# Fitting a nanobody to an RNA polymerase sigma factor

A lone tryptophan sits at one edge of a largely helical site on the target, an RNA polymerase sigma factor from Lachnospiraceae. Beside it lie hydrophobic side chains, and beyond them a run of acidic ones. All structures and binding changes described here are a computer model's predictions, not laboratory observations.

The target, possibly one domain of the full protein: MAEEEKLLMRLKNRKRNAIDEAIEVYTPYLSTVLYNMLGNRLPKEDIEEILSDVFVTLWKNADTIDLEKGTLRAYLAAVARNFALKN

The starting nanobody: QVKLQQSGGGLVQPGGSLRLSCAASESSFRILKMGWYRQAPGNQRELVATISMFGSINYADSVKGRFTISRDNAKNTVYLQMNNLEPGDTAVYYCNLKRLLRTSDDDDYWGQGTQVTVSS

Predicted starting complex, target first:
């Protein structure tokens, strides 16, 4: 069973440590995505706030995420890029 | 629904110290920015300190070097250590938990307030 499927299931079930695990797993990747888009334009603190918004979105919308249509990694990257474009 | 329970205020002499605590009732505390604000009579509520989910900290210029914000994620609690207190620090102190997402209609969560009085 894919690691992402297990993590998403735990997020849907509101397991206490699921969001902490998601932060640990995806922050290196999502930081790279955000710094590639914004690193010359925004300070580190602002980029960290955008990253926080990505994880808030994951927490609030976990029930709607469908891994038949793509990976959790791809979903989070898309959310991050959408937030970056609004800055 | 998040509840914020504050503790730790009181009356202290100039130069003294107090530690404020704010415990959150919900485990999503980890992903939200937290802070402390204060309001003296007749004044607007002003920022004292914030701490982000990654531990980035900001202080108001008036408290730098005297106040320290920290958080304990296991206890869902944020702290404000206040040293070398001055009469100008007298205010009601409010814990704040920011609800993120710019498009959200939800307000921030606020604690009930804790009085800090610095007087001879």
């Amino acid at each position: 069973m894919a690691e992402e499927e297990k993590l998403l299931m735990r997020l849907k079930n509101r397991k206490r440590n699921a969001i902490d695990e998601a932060i640990e797993v995806y922050t290196p990747y999502l930081s790279t995505v955000l710094y590639n888009m914004l690193g010359n334009r925004l300070p580190k603190e602002d980029i960290e706030e955008i990253l926080s918004d990505v994880f808030v979105t994951l927490w609030k919308n976990a029930d709607t995420i469908d891994l038949e249509k793509g990976t959790l990694r791809a979903y989070l990257a898309a959310v991050a890029r959408n937030f970056a474009l609004k800055n | 629904q998040v509840k914020l329970q504050q503790s730790g205020g009181g009356l202290v002499q100039p130069g003294g110290s107090l530690r404020l605590s704010c415990a959150a009732s919900e485990s999503s505390f980890r992903i939200l920015k937290m802070g402390w604000y204060r309001q003296a009579p007749g004044n607007q509520r002003e920022l004292v300190a914030t701490i982000s989910m990654f531990g980035s900290i900001n202080y108001a210029d008036s408290v730098k070097g005297r106040f320290t914000i920290s958080r304990d994620n296991a206890k869902n609690t944020v702290y404000l250590q206040m040293n070398n207190l001055e009469p100008g620090d007298t205010a009601v102190y409010y814990c704040n938990l920011k609800r993120l997402l710019r498009t959200s209609d939800d307000d921030d969560y606020w604690g009930q307030g804790t009085q800090v009085t610095v007087s001879s």

Residues are numbered sequentially along each chain, not by an antibody scheme. Every mutation is in the binder, and each step starts from the best design so far.

At the start, the binder's CDR1 loop lies against target Ile19, Ile23, Val56 and Trp59, with salt bridges to target Asp20 and Glu49. CDR2 supplies the hydrophobic Met53 and Phe54, plus hydrogen bonds to target Glu45 and Glu48. CDR3 rests two leucines on target Ser52, Asp53 and Val56.

## 1. What happens with Phe54 to Leu and Ser56 to Asn?

Predicted affinity stays about level. In CDR2, Leu54 touches target Thr27, Glu48 and Leu51 as the ring does, and Asn56 preserves the hydrogen bond to target Glu48. Each replacement seems able to do its predecessor's job, and the starting design is retained.

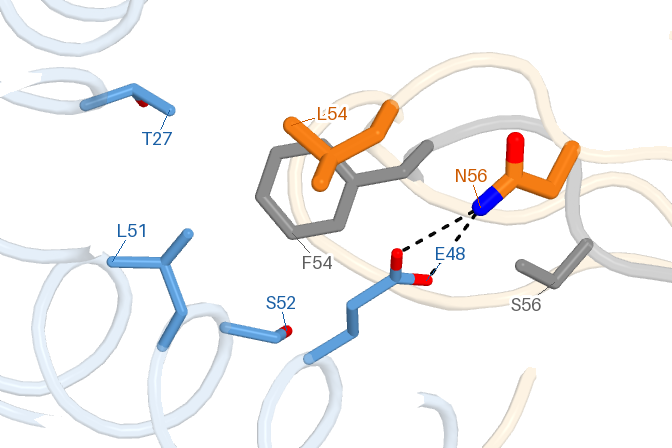
Phe54 to Leu and Ser56 to Asn, with old side chains gray, new ones orange, and target Thr27, Glu48, Leu51 and Ser52 blue. Each close-up shows one of several predicted models, with close polar atoms joined by dashes; the discussion ignores those that don't recur across predictions.

## 2. How does Arg102 to Lys fare?

By the score, it is roughly a tie, and the mutation is not kept. In this pose, CDR3's Arg102 only grazes target Asn87. Lysine conserves the charge, but the model cannot place the variant reliably, so its contacts are unknown.

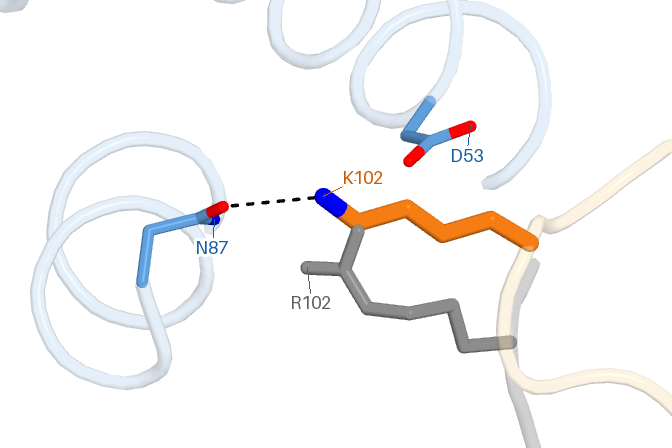
Arg102 to Lys, shown with target Asp53 and Asn87.

## 3. What follows from Arg30 to Asn and Ser56 to Lys?

Predicted affinity falls, and the pose is uncertain. Before the change, CDR1's Arg30 forms a salt bridge with target Asp20 and leans on target Ile23, while binder Ser56 hydrogen-bonds to target Glu48. A short, neutral asparagine cannot make that bridge, and lysine may be too long for serine's place. Either could be responsible.

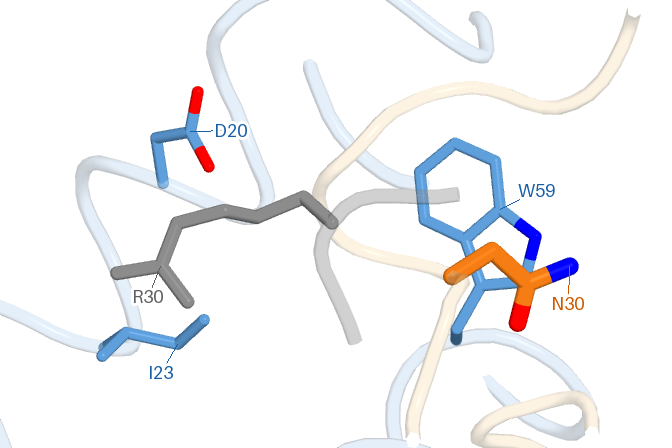
Arg30 to Asn laid onto the earlier pose, with target Asp20, Ile23 and Trp59.

## 4. What does Leu100 to Tyr do?

Predicted affinity rises, making this the best design so far. In CDR3, Leu100 touches only target Ser52, whereas Tyr100 lies across target Asp53, Val56 and Lys60 and hydrogen-bonds to target Thr57. A broad ring with a polar tip plausibly suits this partly hydrophobic, partly polar stretch of helix.

The pose also shifts. Framework Asn76 gains a hydrogen bond to target Arg16, and binder Leu101 now meets target Glu49 and bonds through its backbone to target Asp53. Tyr100 is carried forward.

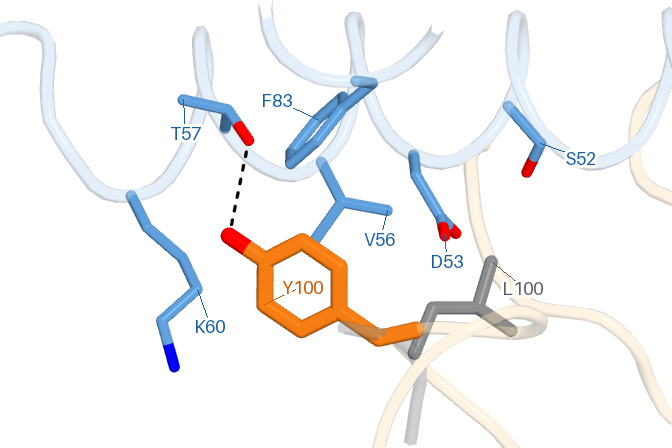
Leu100 to Tyr among target Ser52, Asp53, Val56, Thr57, Lys60 and Phe83.

## 5. What is the effect of Phe54 to Gln?

The variant is far less likely to bind, by the model. Binder Phe54 now rests against target Glu48, Leu51 and Ser52, and with glutamine no dependable pose emerges. Since leucine is tolerated in step 1, the likely problem is a polar amide where a hydrophobic group fits.

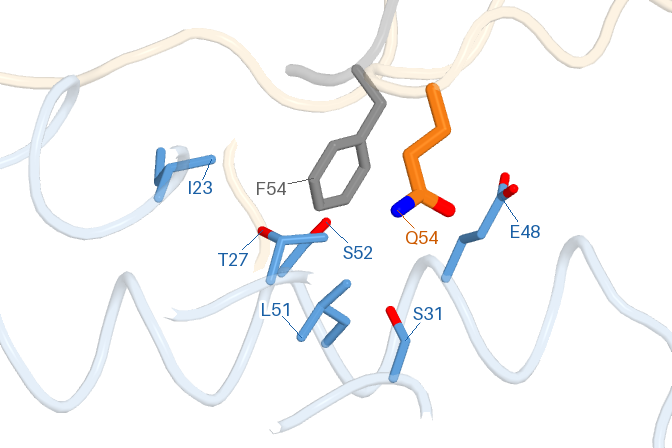
Phe54 to Gln, with target Ile23, Thr27, Ser31, Glu48, Leu51 and Ser52.

## 6. How does Ser27 to Val compare?

It is inferior by the score. CDR1's Ser27 just brushes target Trp59, while valine settles against target Arg16. Meanwhile binder Arg30 leaves target Ile23, and Tyr100 loses its contacts with target Asp53 and Thr57. Those losses appear to outweigh the local gain.

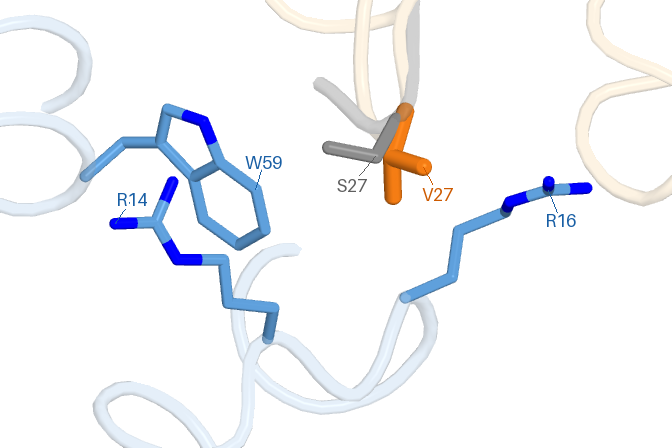
Ser27 to Val beside target Arg14, Arg16 and Trp59.

## 7. What comes of Tyr100 to Lys?

Predicted affinity falls. Lysine might seem a match for this acidic surface, but it hardly reaches target Glu49 and Asp53. The ring's packing and the hydrogen bond to target Thr57 disappear, and binder Leu101 and Arg102 also lose contacts. Charge seems a poor substitute for tyrosine's shape.

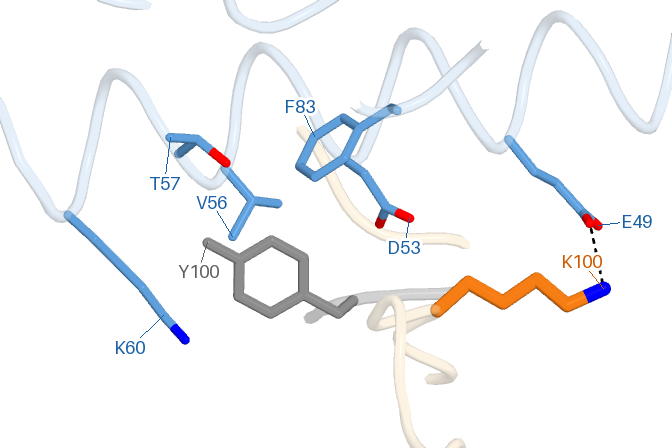
Tyr100 to Lys, with target Glu49, Asp53, Val56, Thr57, Lys60 and Phe83.

## 8. What happens with Leu101 to Lys?

By the model, this design is less likely to bind. Leu101 packs against target Glu49 and makes a backbone hydrogen bond to target Asp53, whereas Lys101 holds no lasting contact. Neighbouring Tyr100 also loses target Thr57 and Lys60, suggesting that leucine helps seat the CDR3 loop.

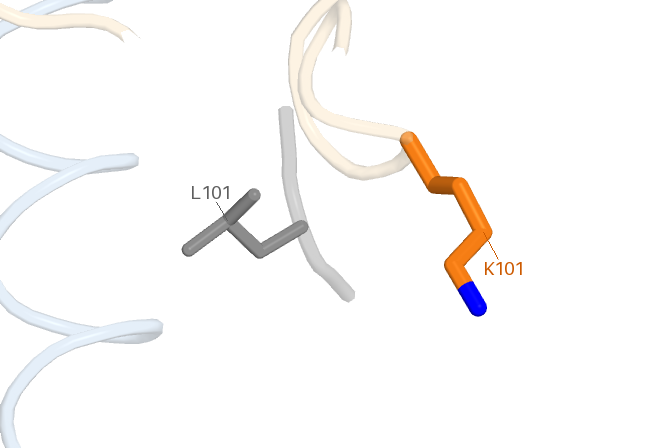
Leu101 to Lys, with the old binder laid onto the new pose and no target residue near enough to draw.

## 9. How does Arg102 to His fare?

Predicted affinity falls. In the pose adopted at step 4, Arg102 forms salt bridges with target Asp46 and Glu49, lies along target Ile50, and hydrogen-bonds to target Asn87 and, by its backbone, Asp53. Histidine bonds only to target Asp53, and binder Tyr100 loses its bond to target Thr57.

Shorter and mostly neutral, histidine probably cannot span this acidic patch. The tie with lysine in step 2 comes from a design in which Arg102 is hardly engaged.

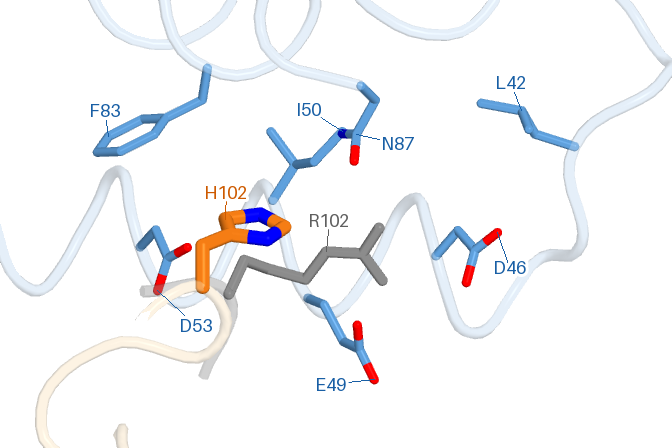
Arg102 to His among target Leu42, Asp46, Glu49, Ile50, Asp53, Phe83 and Asn87.

## 10. What follows from Ile31 to Ser and Arg102 to Trp?

The pair is far inferior by the score, and yields no trustworthy pose. CDR1's Ile31 sits among target Ile19, Phe55, Val56 and Trp59, a hydrophobic cluster that a small, polar serine is unlikely to fill. Tryptophan at 102 removes the charge that pairs with target Asp46 and Glu49. The two effects cannot be separated.

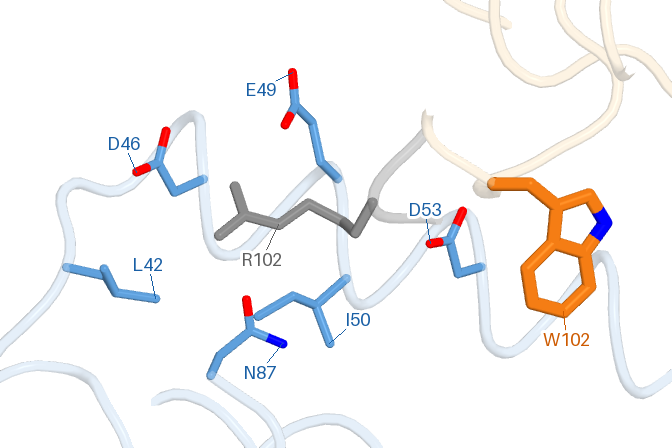
Arg102 to Trp laid onto the earlier pose, with target Leu42, Asp46, Glu49, Ile50, Asp53 and Asn87.

## 11. What does Phe54 to Ile do?

Predicted affinity falls. Isoleucine keeps the contact with target Glu48 but not those with target Leu51 and Ser52, and CDR1 loses packing against target Trp59 and Ile23. Hydrophobicity alone seems insufficient. Isoleucine branches closer to the backbone than phenylalanine or leucine, which may spoil the fit, though leucine is tested only in the earlier design.

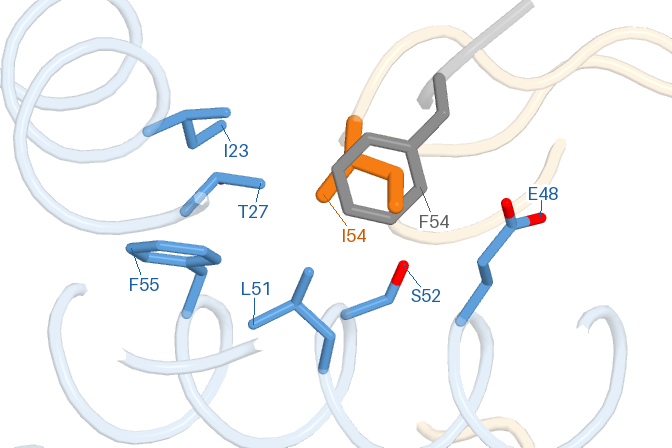
Phe54 to Ile, with target Ile23, Thr27, Glu48, Leu51, Ser52 and Phe55.

## 12. What comes of Leu101 to Phe and Arg102 to Val?

The nanobody is less likely to bind, by the model, and takes a different pose. Both positions give up their contacts around target Glu49 and Asp53. Phe101 only skims target Ser31 and Glu48, while Val102 rests on target Ser31 and Tyr35. This packing apparently does not replace the lost network, although neither mutation is tested alone.

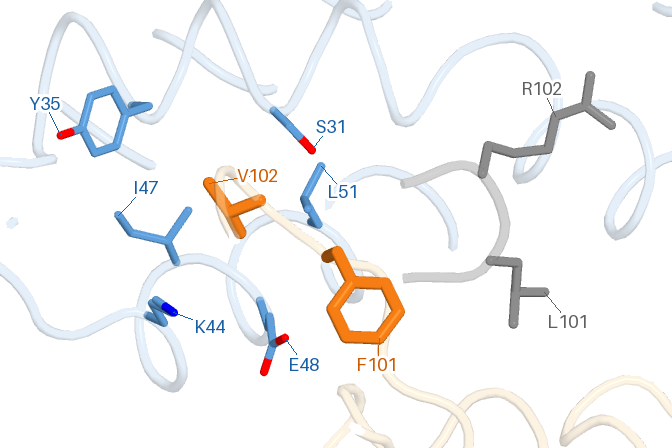
Leu101 to Phe and Arg102 to Val, with the old binder laid onto the new pose near target Ser31, Tyr35, Lys44, Ile47, Glu48 and Leu51.

## 13. What is the effect of Asp107 to Phe?

Predicted affinity falls sharply. CDR3's Asp107 has no stable contact with the target, and the variant cannot be placed with confidence, so contacts do not explain the result. One possibility is that aspartate supports the loop's shape.

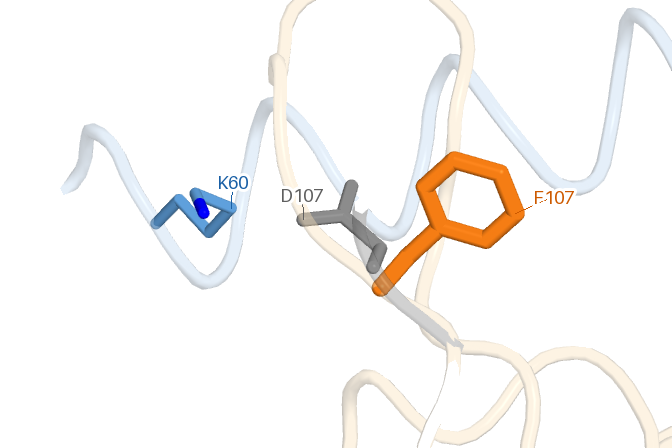
Asp107 to Phe laid onto the earlier pose, with target Lys60.

## 14. How do Arg99 to Lys and Arg102 to Gln compare?

Together they are inferior by the score. CDR3's Arg99 lies on target Val56, despite the like charge of nearby target Lys60, and Arg102 bridges to the acidic patch. Neither replacement keeps a steady contact, and binder Tyr100 trades target Val56 and Thr57 for Glu49 and Ser52. Lost charge at 102 is a plausible cause, but Lys99 may contribute.

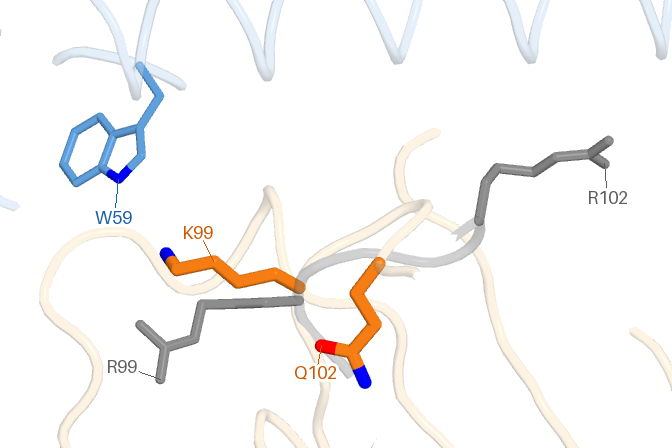
Arg99 to Lys and Arg102 to Gln, with the old binder laid onto the new pose and target Trp59 drawn.

## 15. What happens with Thr103 to Pro?

Predicted affinity falls. CDR3's Thr103 touches target Asp53 only lightly, and proline makes no lasting contact. Binder Ile31 and Phe54 even gain contacts, so the interface offers little explanation. Proline restricts the backbone and lacks an amide hydrogen, which may matter next to binder Arg102.

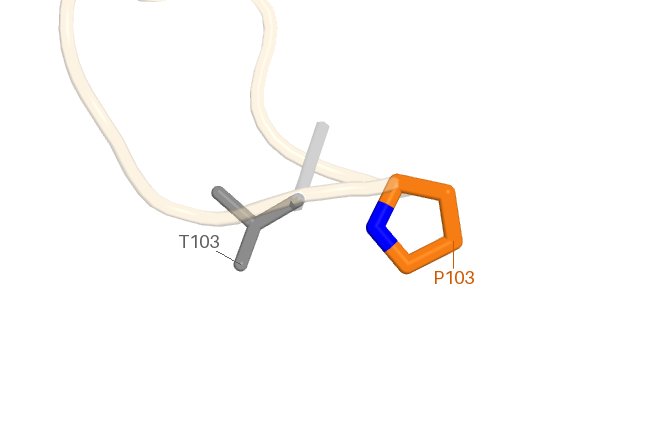
Thr103 to Pro, with the old binder laid onto the new pose and no target residue within drawing range.

## 16. What follows from Ser28 to Val and Tyr100 to Leu?

This variant is less likely to bind, by the model. In CDR1, Val28 rests on target Trp59 just as serine does. Leu100 reaches target Val56 and Lys60 but not Asp53 or Thr57, and the contacts that binder Asn76 and Leu101 gain in step 4 vanish. That step points to the missing tyrosine as a cause, leaving valine's share unknown.

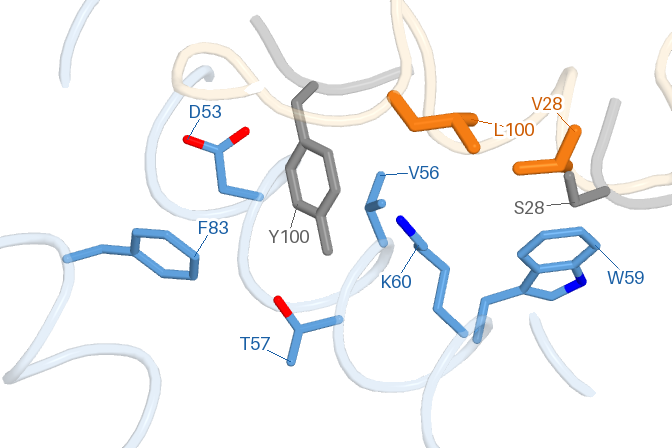
Ser28 to Val and Tyr100 to Leu, with target Asp53, Val56, Thr57, Trp59, Lys60 and Phe83.

## 17. What do Met53 to Glu and Tyr100 to Arg do?

Predicted affinity falls. CDR2's Met53 nestles against target Ile23, Ser52 and Phe55, while glutamate offers only a hydrogen bond to target Ser52. Arg100 leaves tyrosine's site for a salt bridge with target Glu49. The new polar links seem not to repay the packing lost across the two positions.

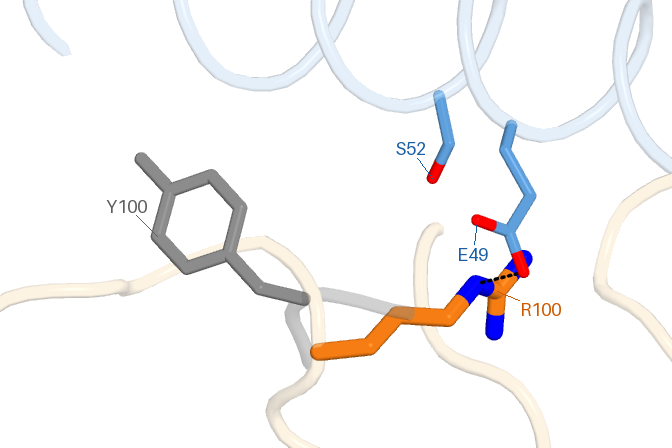
Tyr100 to Arg, with the old binder laid onto the new pose beside target Glu49 and Ser52.

## 18. How does Ser28 to Asp fare?

It is superior by the score, and Asp28 joins Tyr100 in the best design so far. Like serine, aspartate lies against target Trp59. Elsewhere, binder Phe54 picks up target Ile23 as binder Arg30 and Met53 release it. These contacts do not clearly explain the gain. A negative charge may suit the basic residues toward this end of the site, but no new salt bridge appears.

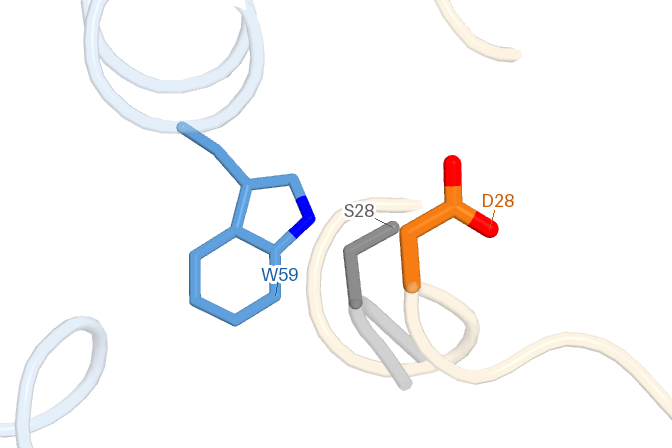
Ser28 to Asp beside target Trp59.

## 19. What comes of Ser52 to Asn and Ser56 to Thr?

Predicted affinity rises, and both CDR2 mutations are kept. Binder Ser52 has no steady partner, whereas the longer Asn52 hydrogen-bonds to target Glu48. Thr56 retains serine's bond to that glutamate and adds packing against target Glu45, plausibly through its extra methyl group.

Binder Arg30 and Ile31 gain contacts while Phe54 sheds some. A closer fit around the target's glutamates may explain the rise, but neither mutation can claim it alone.

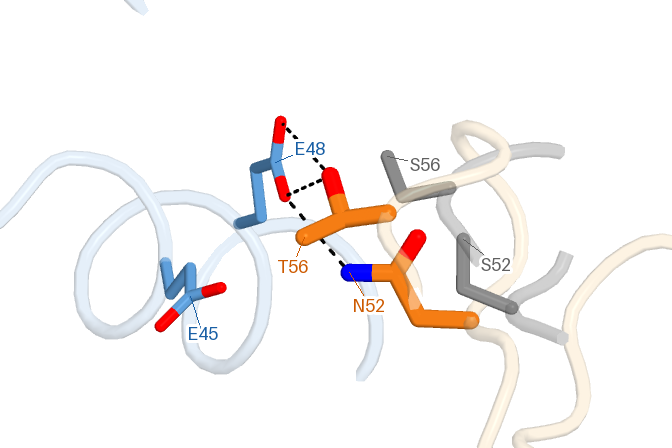
Ser52 to Asn and Ser56 to Thr, with target Glu45 and Glu48.

## The resulting design

The best design overall carries Ser28 to Asp, Ser52 to Asn, Ser56 to Thr and Leu100 to Tyr. It is far superior to the start by the score, and its interface is predicted with confidence.

Its sequence: QVKLQQSGGGLVQPGGSLRLSCAASESDFRILKMGWYRQAPGNQRELVATINMFGTINYADSVKGRFTISRDNAKNTVYLQMNNLEPGDTAVYYCNLKRYLRTSDDDDYWGQGTQVTVSS

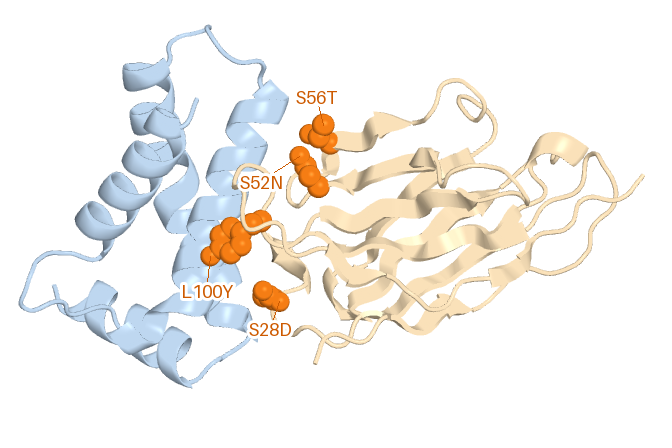
The whole final complex, with the target pale blue, the binder pale orange, and side chains that differ from the start as orange spheres.

## What this target wants from a binder

In CDR3, the predictions favor tyrosine at 100, with its ring across target Val56 and Lys60 and a hydrogen bond to target Thr57. Alongside it they favor leucine at 101 and arginine at 102, whose long, positive side chain reaches target Asp46 and Glu49.

On the target's hydrophobic surface, the favored design keeps binder Ile31, Met53 and Phe54. Position 54 appears to need shape as well as hydrophobicity, with leucine the only replacement tolerated, and only tested early. Around these residues, the predictions favor matched polar groups: binder Asn52 and Thr56 together at target Glu48, Arg30 opposite target Asp20, and Asp28 beside target Trp59.

They disfavor glutamine or isoleucine at 54, removing the charge at 102, and placing lysine at 100 or 101 simply because the target is acidic. They also disfavor valine at 27, proline at 103 and phenylalanine at 107, so a binder position with little target contact is not necessarily free to change.